The target was a CheW-like domain-containing protein from Cyanophyceae.

Target sequence: MIMTIYSHHRSRRLANKNKENTRQIVTFLLGKEWFALPIDAIQKVVQLGKIYGDPQQKGISLTHYQGQELLVIDVARRIFGTEVLLSHKDTEQTRFLLIIHNKNNEIVGLPIDSPPSILRIPESALIPLPDIYLTQGNIDCISSTLIQVNEQQSFFLLDVSQLMSVKGDHLSVTH

Starting minibinder sequence: MTKKEKAREKFRKDPLAPFRLMKERGLLTEEVLEKIAKEFEFDSAEEAIKHYDKANAEHERQQ

All structures and binding outcomes described here were computed from models of the two proteins together, and none was measured.

## Round 1: Arg20Ile and Arg25Trp

Both changes fell in the binder's first helix. Arg20 formed a salt bridge with target Glu33, while Arg25 lay against target Ile79 and hydrogen-bonded to the backbone of Ile79 and Asn138. Following the changes, the complex was predicted to be less stable, and the starting design remained the current lead. The variant could not be placed reliably on the target. Isoleucine cannot pair with a carboxylate, and tryptophan lacks arginine's flexible reach, so either change may have been responsible.

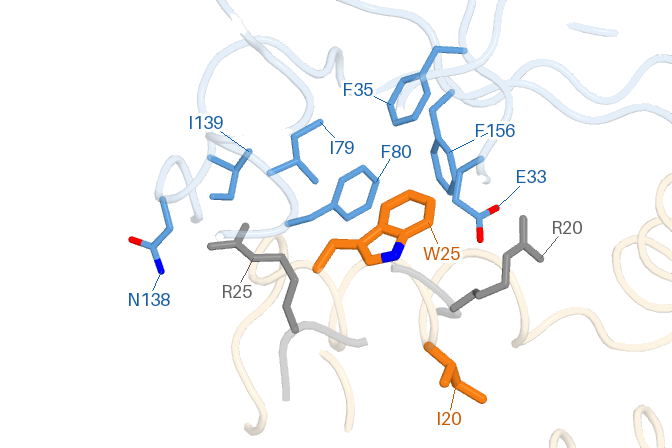
Arg20Ile and Arg25Trp near target Glu33, Ile79 and Asn138, with old side chains in gray, new ones in orange and target residues in blue. Here and below, any dashes link polar atoms that lie close in one sampled model; the text goes by what most predictions agree on, which may be fewer bonds.

## Round 2: Ala7Tyr and Arg20Tyr

In the first helix, Ala7 rested against target Pro128, and Arg20 paired with target Glu33. Benchmarked against the current lead, the double tyrosine variant ranked lower for predicted binding and was dropped. Its position on the target was uncertain. Losing the charge at position 20 was again a plausible cause, although a ring in place of the small Ala7 might also have crowded the interface.

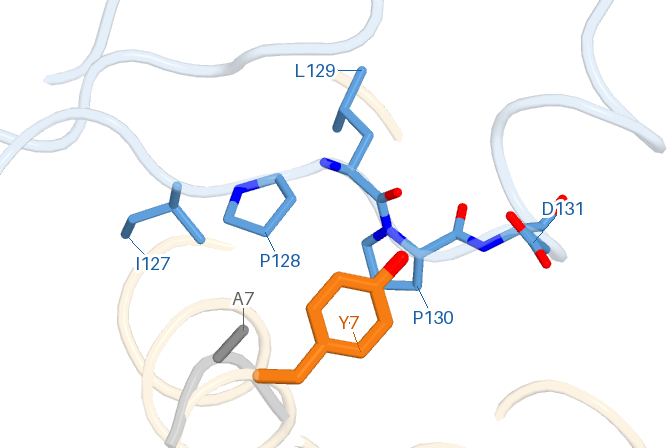
Ala7Tyr near target Ile127, Pro128 and Leu129, with the variant laid onto the earlier pose.

## Round 3: Pro15Asp

Pro15, in the binder's first helix, had no consistent contact with the target. Pro15Asp was a predicted gain for binding, and the variant became the current lead. The binder shifted: Asp15 and Pro18 met target Pro130, Phe19 reached target Ile132 and Leu27 reached target Ile139, while Lys10 and Phe11 left target Ile127. Aspartate gained no charged partner, so the benefit may have come from removing proline's backbone constraint and letting the helix settle differently.

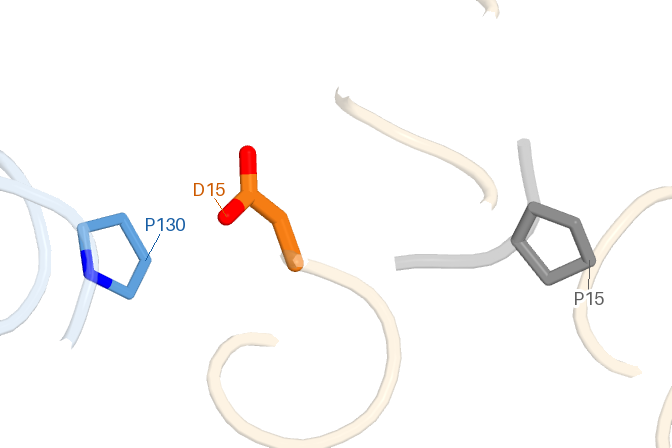
Pro15Asp beside target Pro130, with the old binder laid onto the new pose.

## Round 4: Arg25Gly and Phe40Met

Binder Arg25 hydrogen-bonded to the backbone of target Ile79 and lay along Ile79, Phe80 and Ile139. Phe40, in the second helix, had no steady partner on the target at this stage. The variant lost much of its predicted affinity and was discarded. No dependable binding arrangement emerged. Glycine removes the whole side chain and tends to weaken helices, making Arg25Gly the likelier cause, though Phe40Met could have disturbed the binder's own fold.

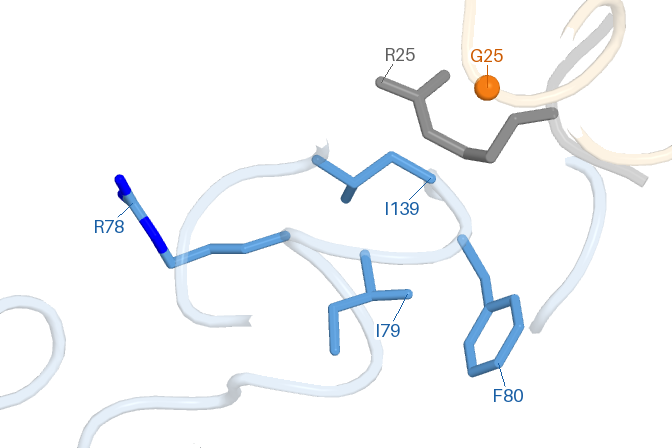
Arg25Gly near target Ile79, Phe80 and Ile139, with the variant laid onto the earlier pose.

## Round 5: Arg20Lys and Glu24Tyr

Binder Arg20 and Glu24 both touched target Glu33, the former in a salt bridge and the latter bringing a like charge close. With both replaced, the modeled complex was less stable, and the current lead stood. Lys20 kept the bridge, and Tyr24 hydrogen-bonded to target Glu33 while touching Ile79, Phe80 and Phe156. However, the binder moved, and its Asp15, Ala17 and Pro18 lost contacts with target Pro130, Phe156 and Leu129, respectively. Attractive local interactions may have come at the expense of the overall fit.

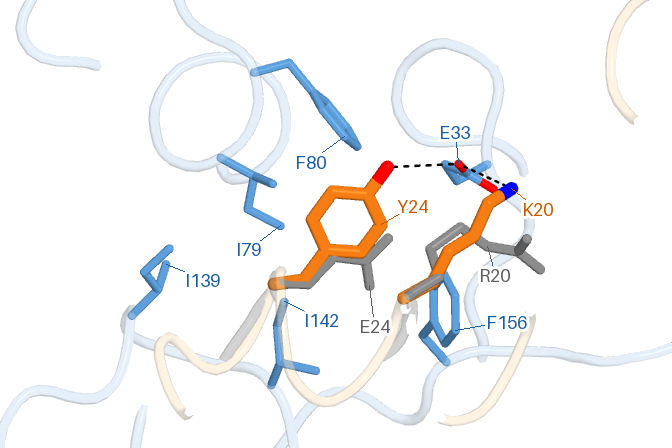
Arg20Lys and Glu24Tyr near target Glu33, Phe80 and Phe156, with the old binder laid onto the new pose.

## Round 6: Leu21Ala and Lys35Tyr

Leu21, in the first helix, sat against a hydrophobic patch of target Phe80, Ile139 and Phe156. Lys35, in the second, only grazed target Ile132 and Gln136. The variant ranked far below the current lead in predicted binding and was set aside. The model gave it no clear placement. Alanine was probably too short to cover the patch, although the effect of Lys35Tyr could not be separated.

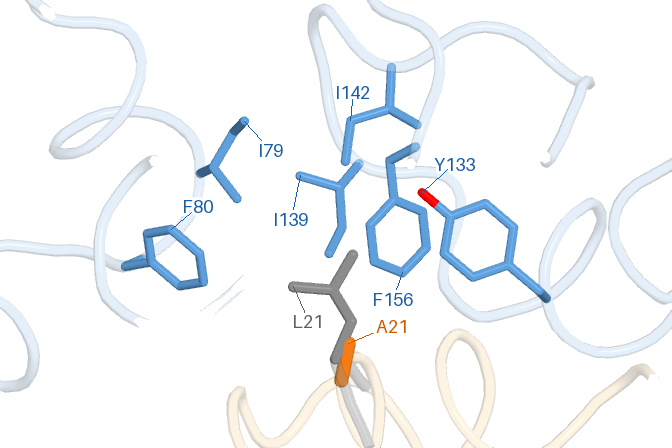
Leu21Ala near target Phe80, Ile139 and Phe156, with the variant laid onto the earlier pose.

## Round 7: Leu27Tyr

Leu27, in the loop after the binder's first helix, touched target Gly137 and Ile139. Leu27Tyr was a computed loss for binding, so leucine stayed. How the variant would sit was unresolved. Glycine allows a close approach to the target's backbone, and that space may have suited leucine better than a long, rigid ring with a polar tip.

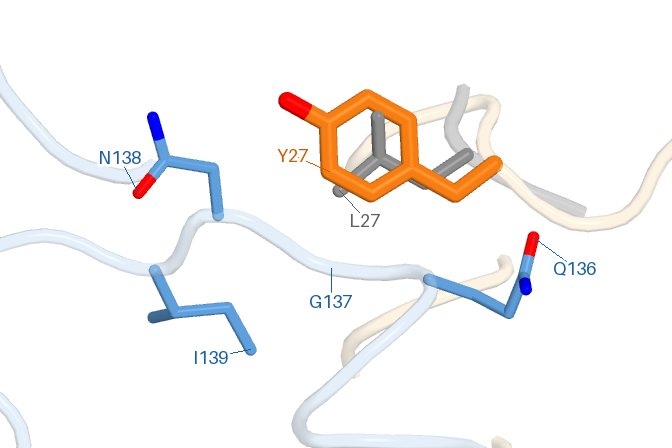
Leu27Tyr near target Gln136, Gly137 and Ile139.

## Round 8: Asp15Ile and His51Tyr

Binder Asp15 lay against target Pro130, whereas His51, in the third helix, made no lasting contact with the target. The variant gained predicted affinity and became the current lead with both changes. Ile15 still touched Pro130, Tyr51 remained without a target partner, and binder Phe19 lost its contact with target Ile132. An uncharged side chain may have been a better neighbor for the nonpolar proline ring, but Tyr51 could also have helped from within the binder.

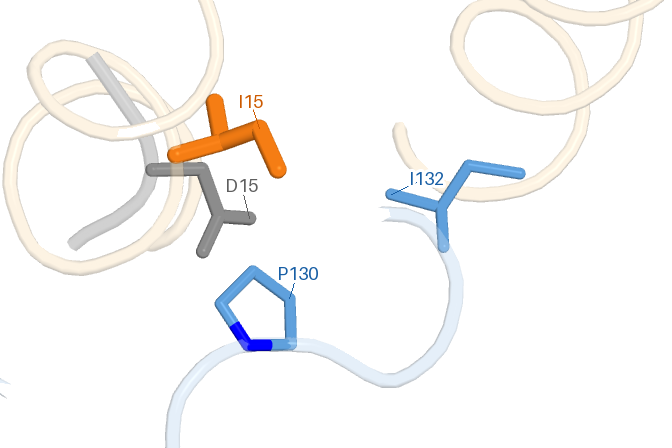
Asp15Ile near target Pro130 and Ile132.

## Round 9: His59Ser

His59, in the binder's third helix, rested on target Gln152 and hydrogen-bonded to its backbone. Following His59Ser, the complex was expected to be less stable, and histidine was retained. Ser59 made no steady contact with the target. Serine can form hydrogen bonds too, but it was probably too short to span this gap.

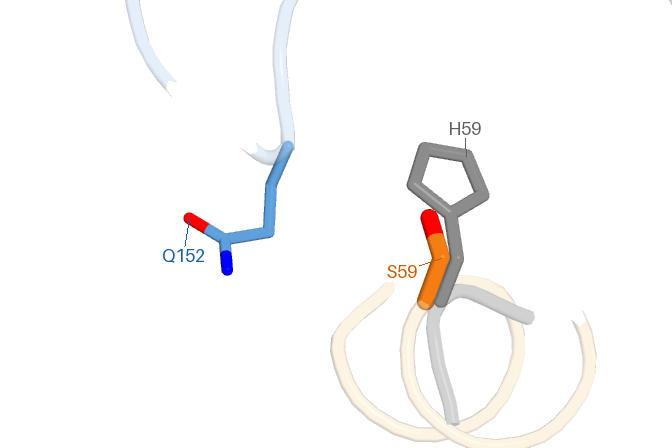
His59Ser near target Gln152.

## Round 10: Pro18Val and Leu21Phe

In the first helix, Pro18 touched target Leu129, Pro130 and Tyr133, and Leu21 covered target Phe80, Ile139 and Phe156. Compared with the current lead, the variant ranked lower for modeled binding and was not kept. Val18 exchanged Leu129 for Phe156, and Phe21 extended its reach to target Ile79, Tyr133 and Ile142. Meanwhile, binder Met22 lost touch with target Gln136, and Leu27 with target Ile139. The broader contact at position 21 may have displaced its neighbors, though valine could share the blame.

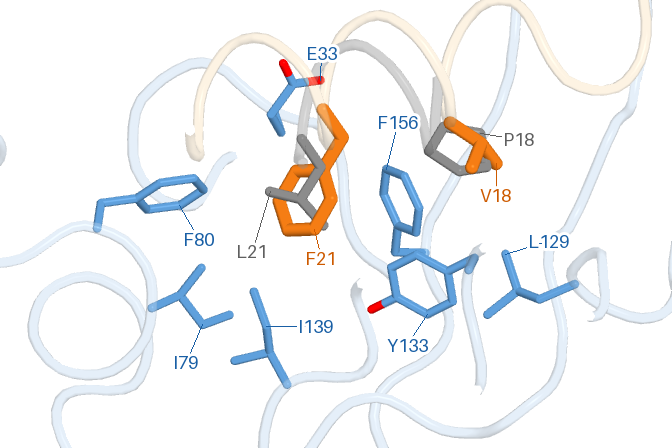
Pro18Val and Leu21Phe near target Phe80, Leu129, Tyr133 and Phe156.

## Round 11: Ile36Val

Ile36, in the binder's second helix, leaned on target Ile132. Ile36Val was about neutral for predicted binding, and the current lead kept isoleucine. Val36 preserved the contact, which suggested that a branched hydrophobic side chain sufficed and that isoleucine's extra carbon added little.

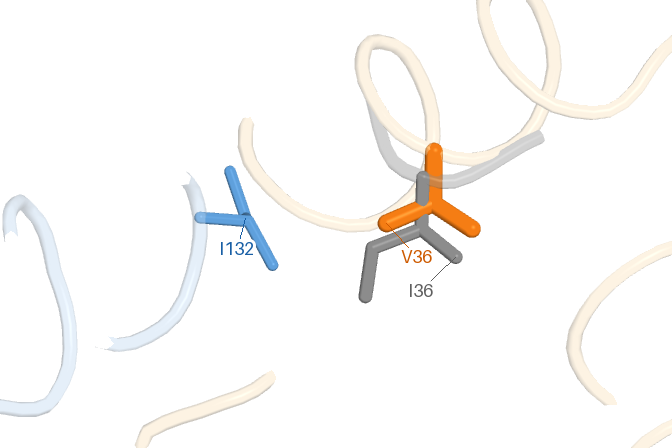
Ile36Val beside target Ile132.

## Round 12: Arg20Lys

This time binder Arg20, the salt-bridge partner of target Glu33, was changed alone. The Arg20Lys variant lost predicted affinity, so arginine remained. Lys20 still touched Glu33 and paired with it, so the contacts did not explain the loss. Arginine's flat guanidinium group can engage both oxygens of a carboxylate, which might have mattered beyond charge alone.

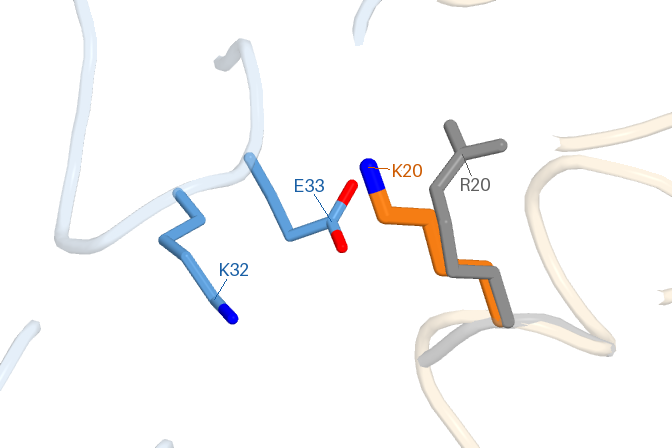
Arg20Lys near target Lys32 and Glu33.

## Round 13: Gln62Glu

Gln62, near the end of the binder's third helix, touched target Gln152 and hydrogen-bonded to it. After Gln62Glu, the modeled complex was about equally stable, and the change was not adopted. Glu62 kept both interactions. The two side chains are similar in shape and both accept hydrogen bonds, which apparently sufficed for this neutral partner.

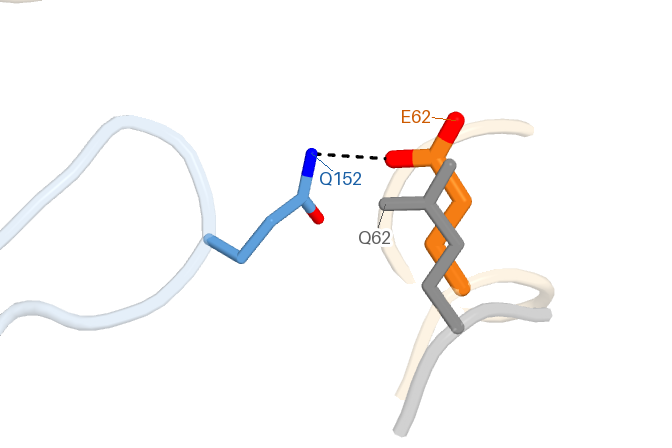
Gln62Glu beside target Gln152.

## Round 14: Lys13Leu and Leu21Phe

In the first helix, Lys13 brushed target Leu146 and Gln148, while Leu21 occupied the patch of target Phe80, Ile139 and Phe156. The variant ranked far lower for predicted binding than the current lead, which was retained. It found no well-defined position on the target. Phe21 had now appeared in two weaker variants, consistent with a site better shaped for leucine, but neither isolated it, and removing the charge of Lys13 may have contributed.

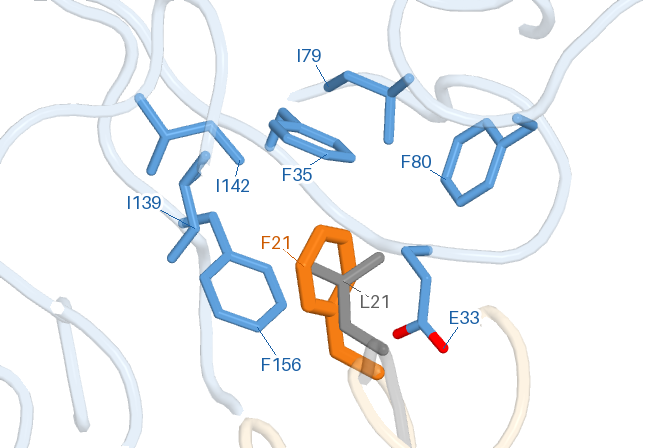
Leu21Phe near target Phe80, Ile139 and Phe156.

## Round 15: Pro18Gln and Ile36Leu

Binder Pro18 nestled against target Leu129, Pro130 and Tyr133, and Ile36 met target Ile132. Together, the changes were a large predicted loss for binding and were rejected. The model could not settle on an interface. Glutamine put a longer, polar side chain into a mostly nonpolar site, making it the stronger suspect, although leucine's different branching at position 36 was not tested alone.

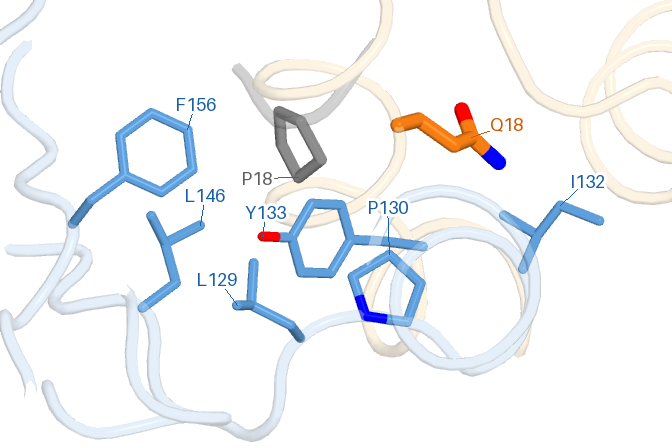
Pro18Gln near target Leu129, Pro130 and Tyr133, with the variant laid onto the earlier pose.

## Round 16: Asp14Gln

Asp14, in the binder's first helix, made only glancing contact with target Ile127, Pro130 and Leu146. The Asp14Gln variant gained computed affinity and became the current lead. Gln14 settled against Ile127. Elsewhere, binder Lys13 formed a salt bridge with target Glu151, and Phe40 reached target Pro130 as Pro18 left it. A longer, neutral side chain probably suited these hydrophobic surroundings better than a short carboxylate.

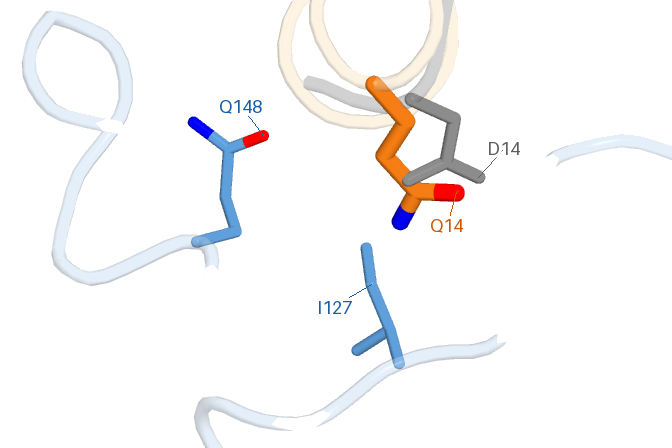
Asp14Gln near target Ile127 and Gln148.

## Round 17: Ile15Gln and Glu24Thr

Binder Ile15 touched target Pro130, while Glu24 lay against target Phe80 with its charge close to target Glu33. Following both changes, the complex was predicted to be more stable, and both were kept. Gln15 maintained the Pro130 contact, and Thr24 only skimmed Phe80. Binder Gln14 reached target Gln148, and Pro18 and Glu39 met target Pro130, although Pro18 left target Tyr133. Relief of the repulsion with Glu33 was a plausible reason, but the changes were not separated, and Tyr24 had removed the same charge in a variant that fared worse.

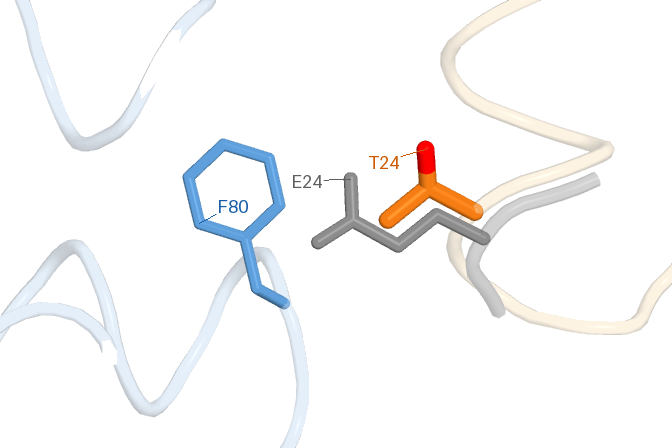
Glu24Thr near target Phe80.

## The final design and the target's preferences

The last lead was the best overall and ranked far above the start in predicted binding, with a confidently modeled interface. It carried Asp14Gln, Pro15Gln, Glu24Thr and His51Tyr.

Final minibinder sequence: MTKKEKAREKFRKQQLAPFRLMKTRGLLTEEVLEKIAKEFEFDSAEEAIKYYDKANAEHERQQ

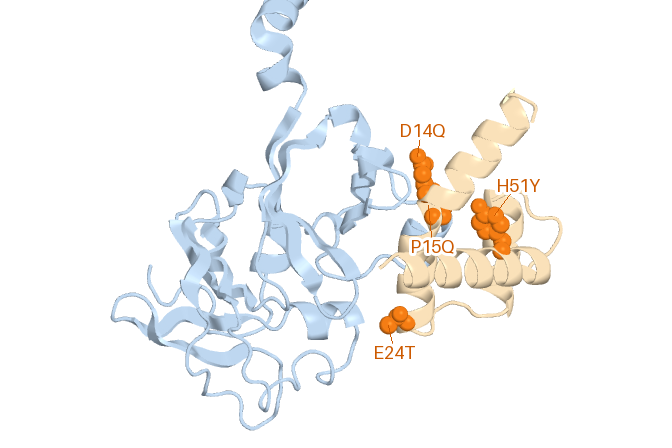
The final complex, with the target in pale blue, the binder in pale orange and side chains that differ from the start as orange spheres.

The predictions favored a first helix with closely fitted nonpolar side chains at its center: Pro18 against target Leu129, Pro130, Leu146 and Phe156, and Leu21 against target Phe80, Ile139 and Phe156. Around them, they favored Arg20 for target Glu33, even over lysine, and Arg25 for the backbone of target Ile79. Binder Lys13 added a salt bridge to target Glu151.

Neutral side chains were preferred at binder positions 14 and 15, beside target Ile127 and Pro130, and the small, uncharged Thr24 accompanied a predicted gain near target Glu33. In the second helix, either isoleucine or valine at position 36 served to cover target Ile132. His59 was favored over serine, although it had no steady target contact in the final model, and position 62 accepted glutamine or glutamate.

The predictions argued against tyrosine at binder position 27 and, less certainly because the changes came in pairs, against replacing Pro18 or Arg25 or making Leu21 smaller or larger. They favored preserving the fit of the whole helix over adding contacts at any one position.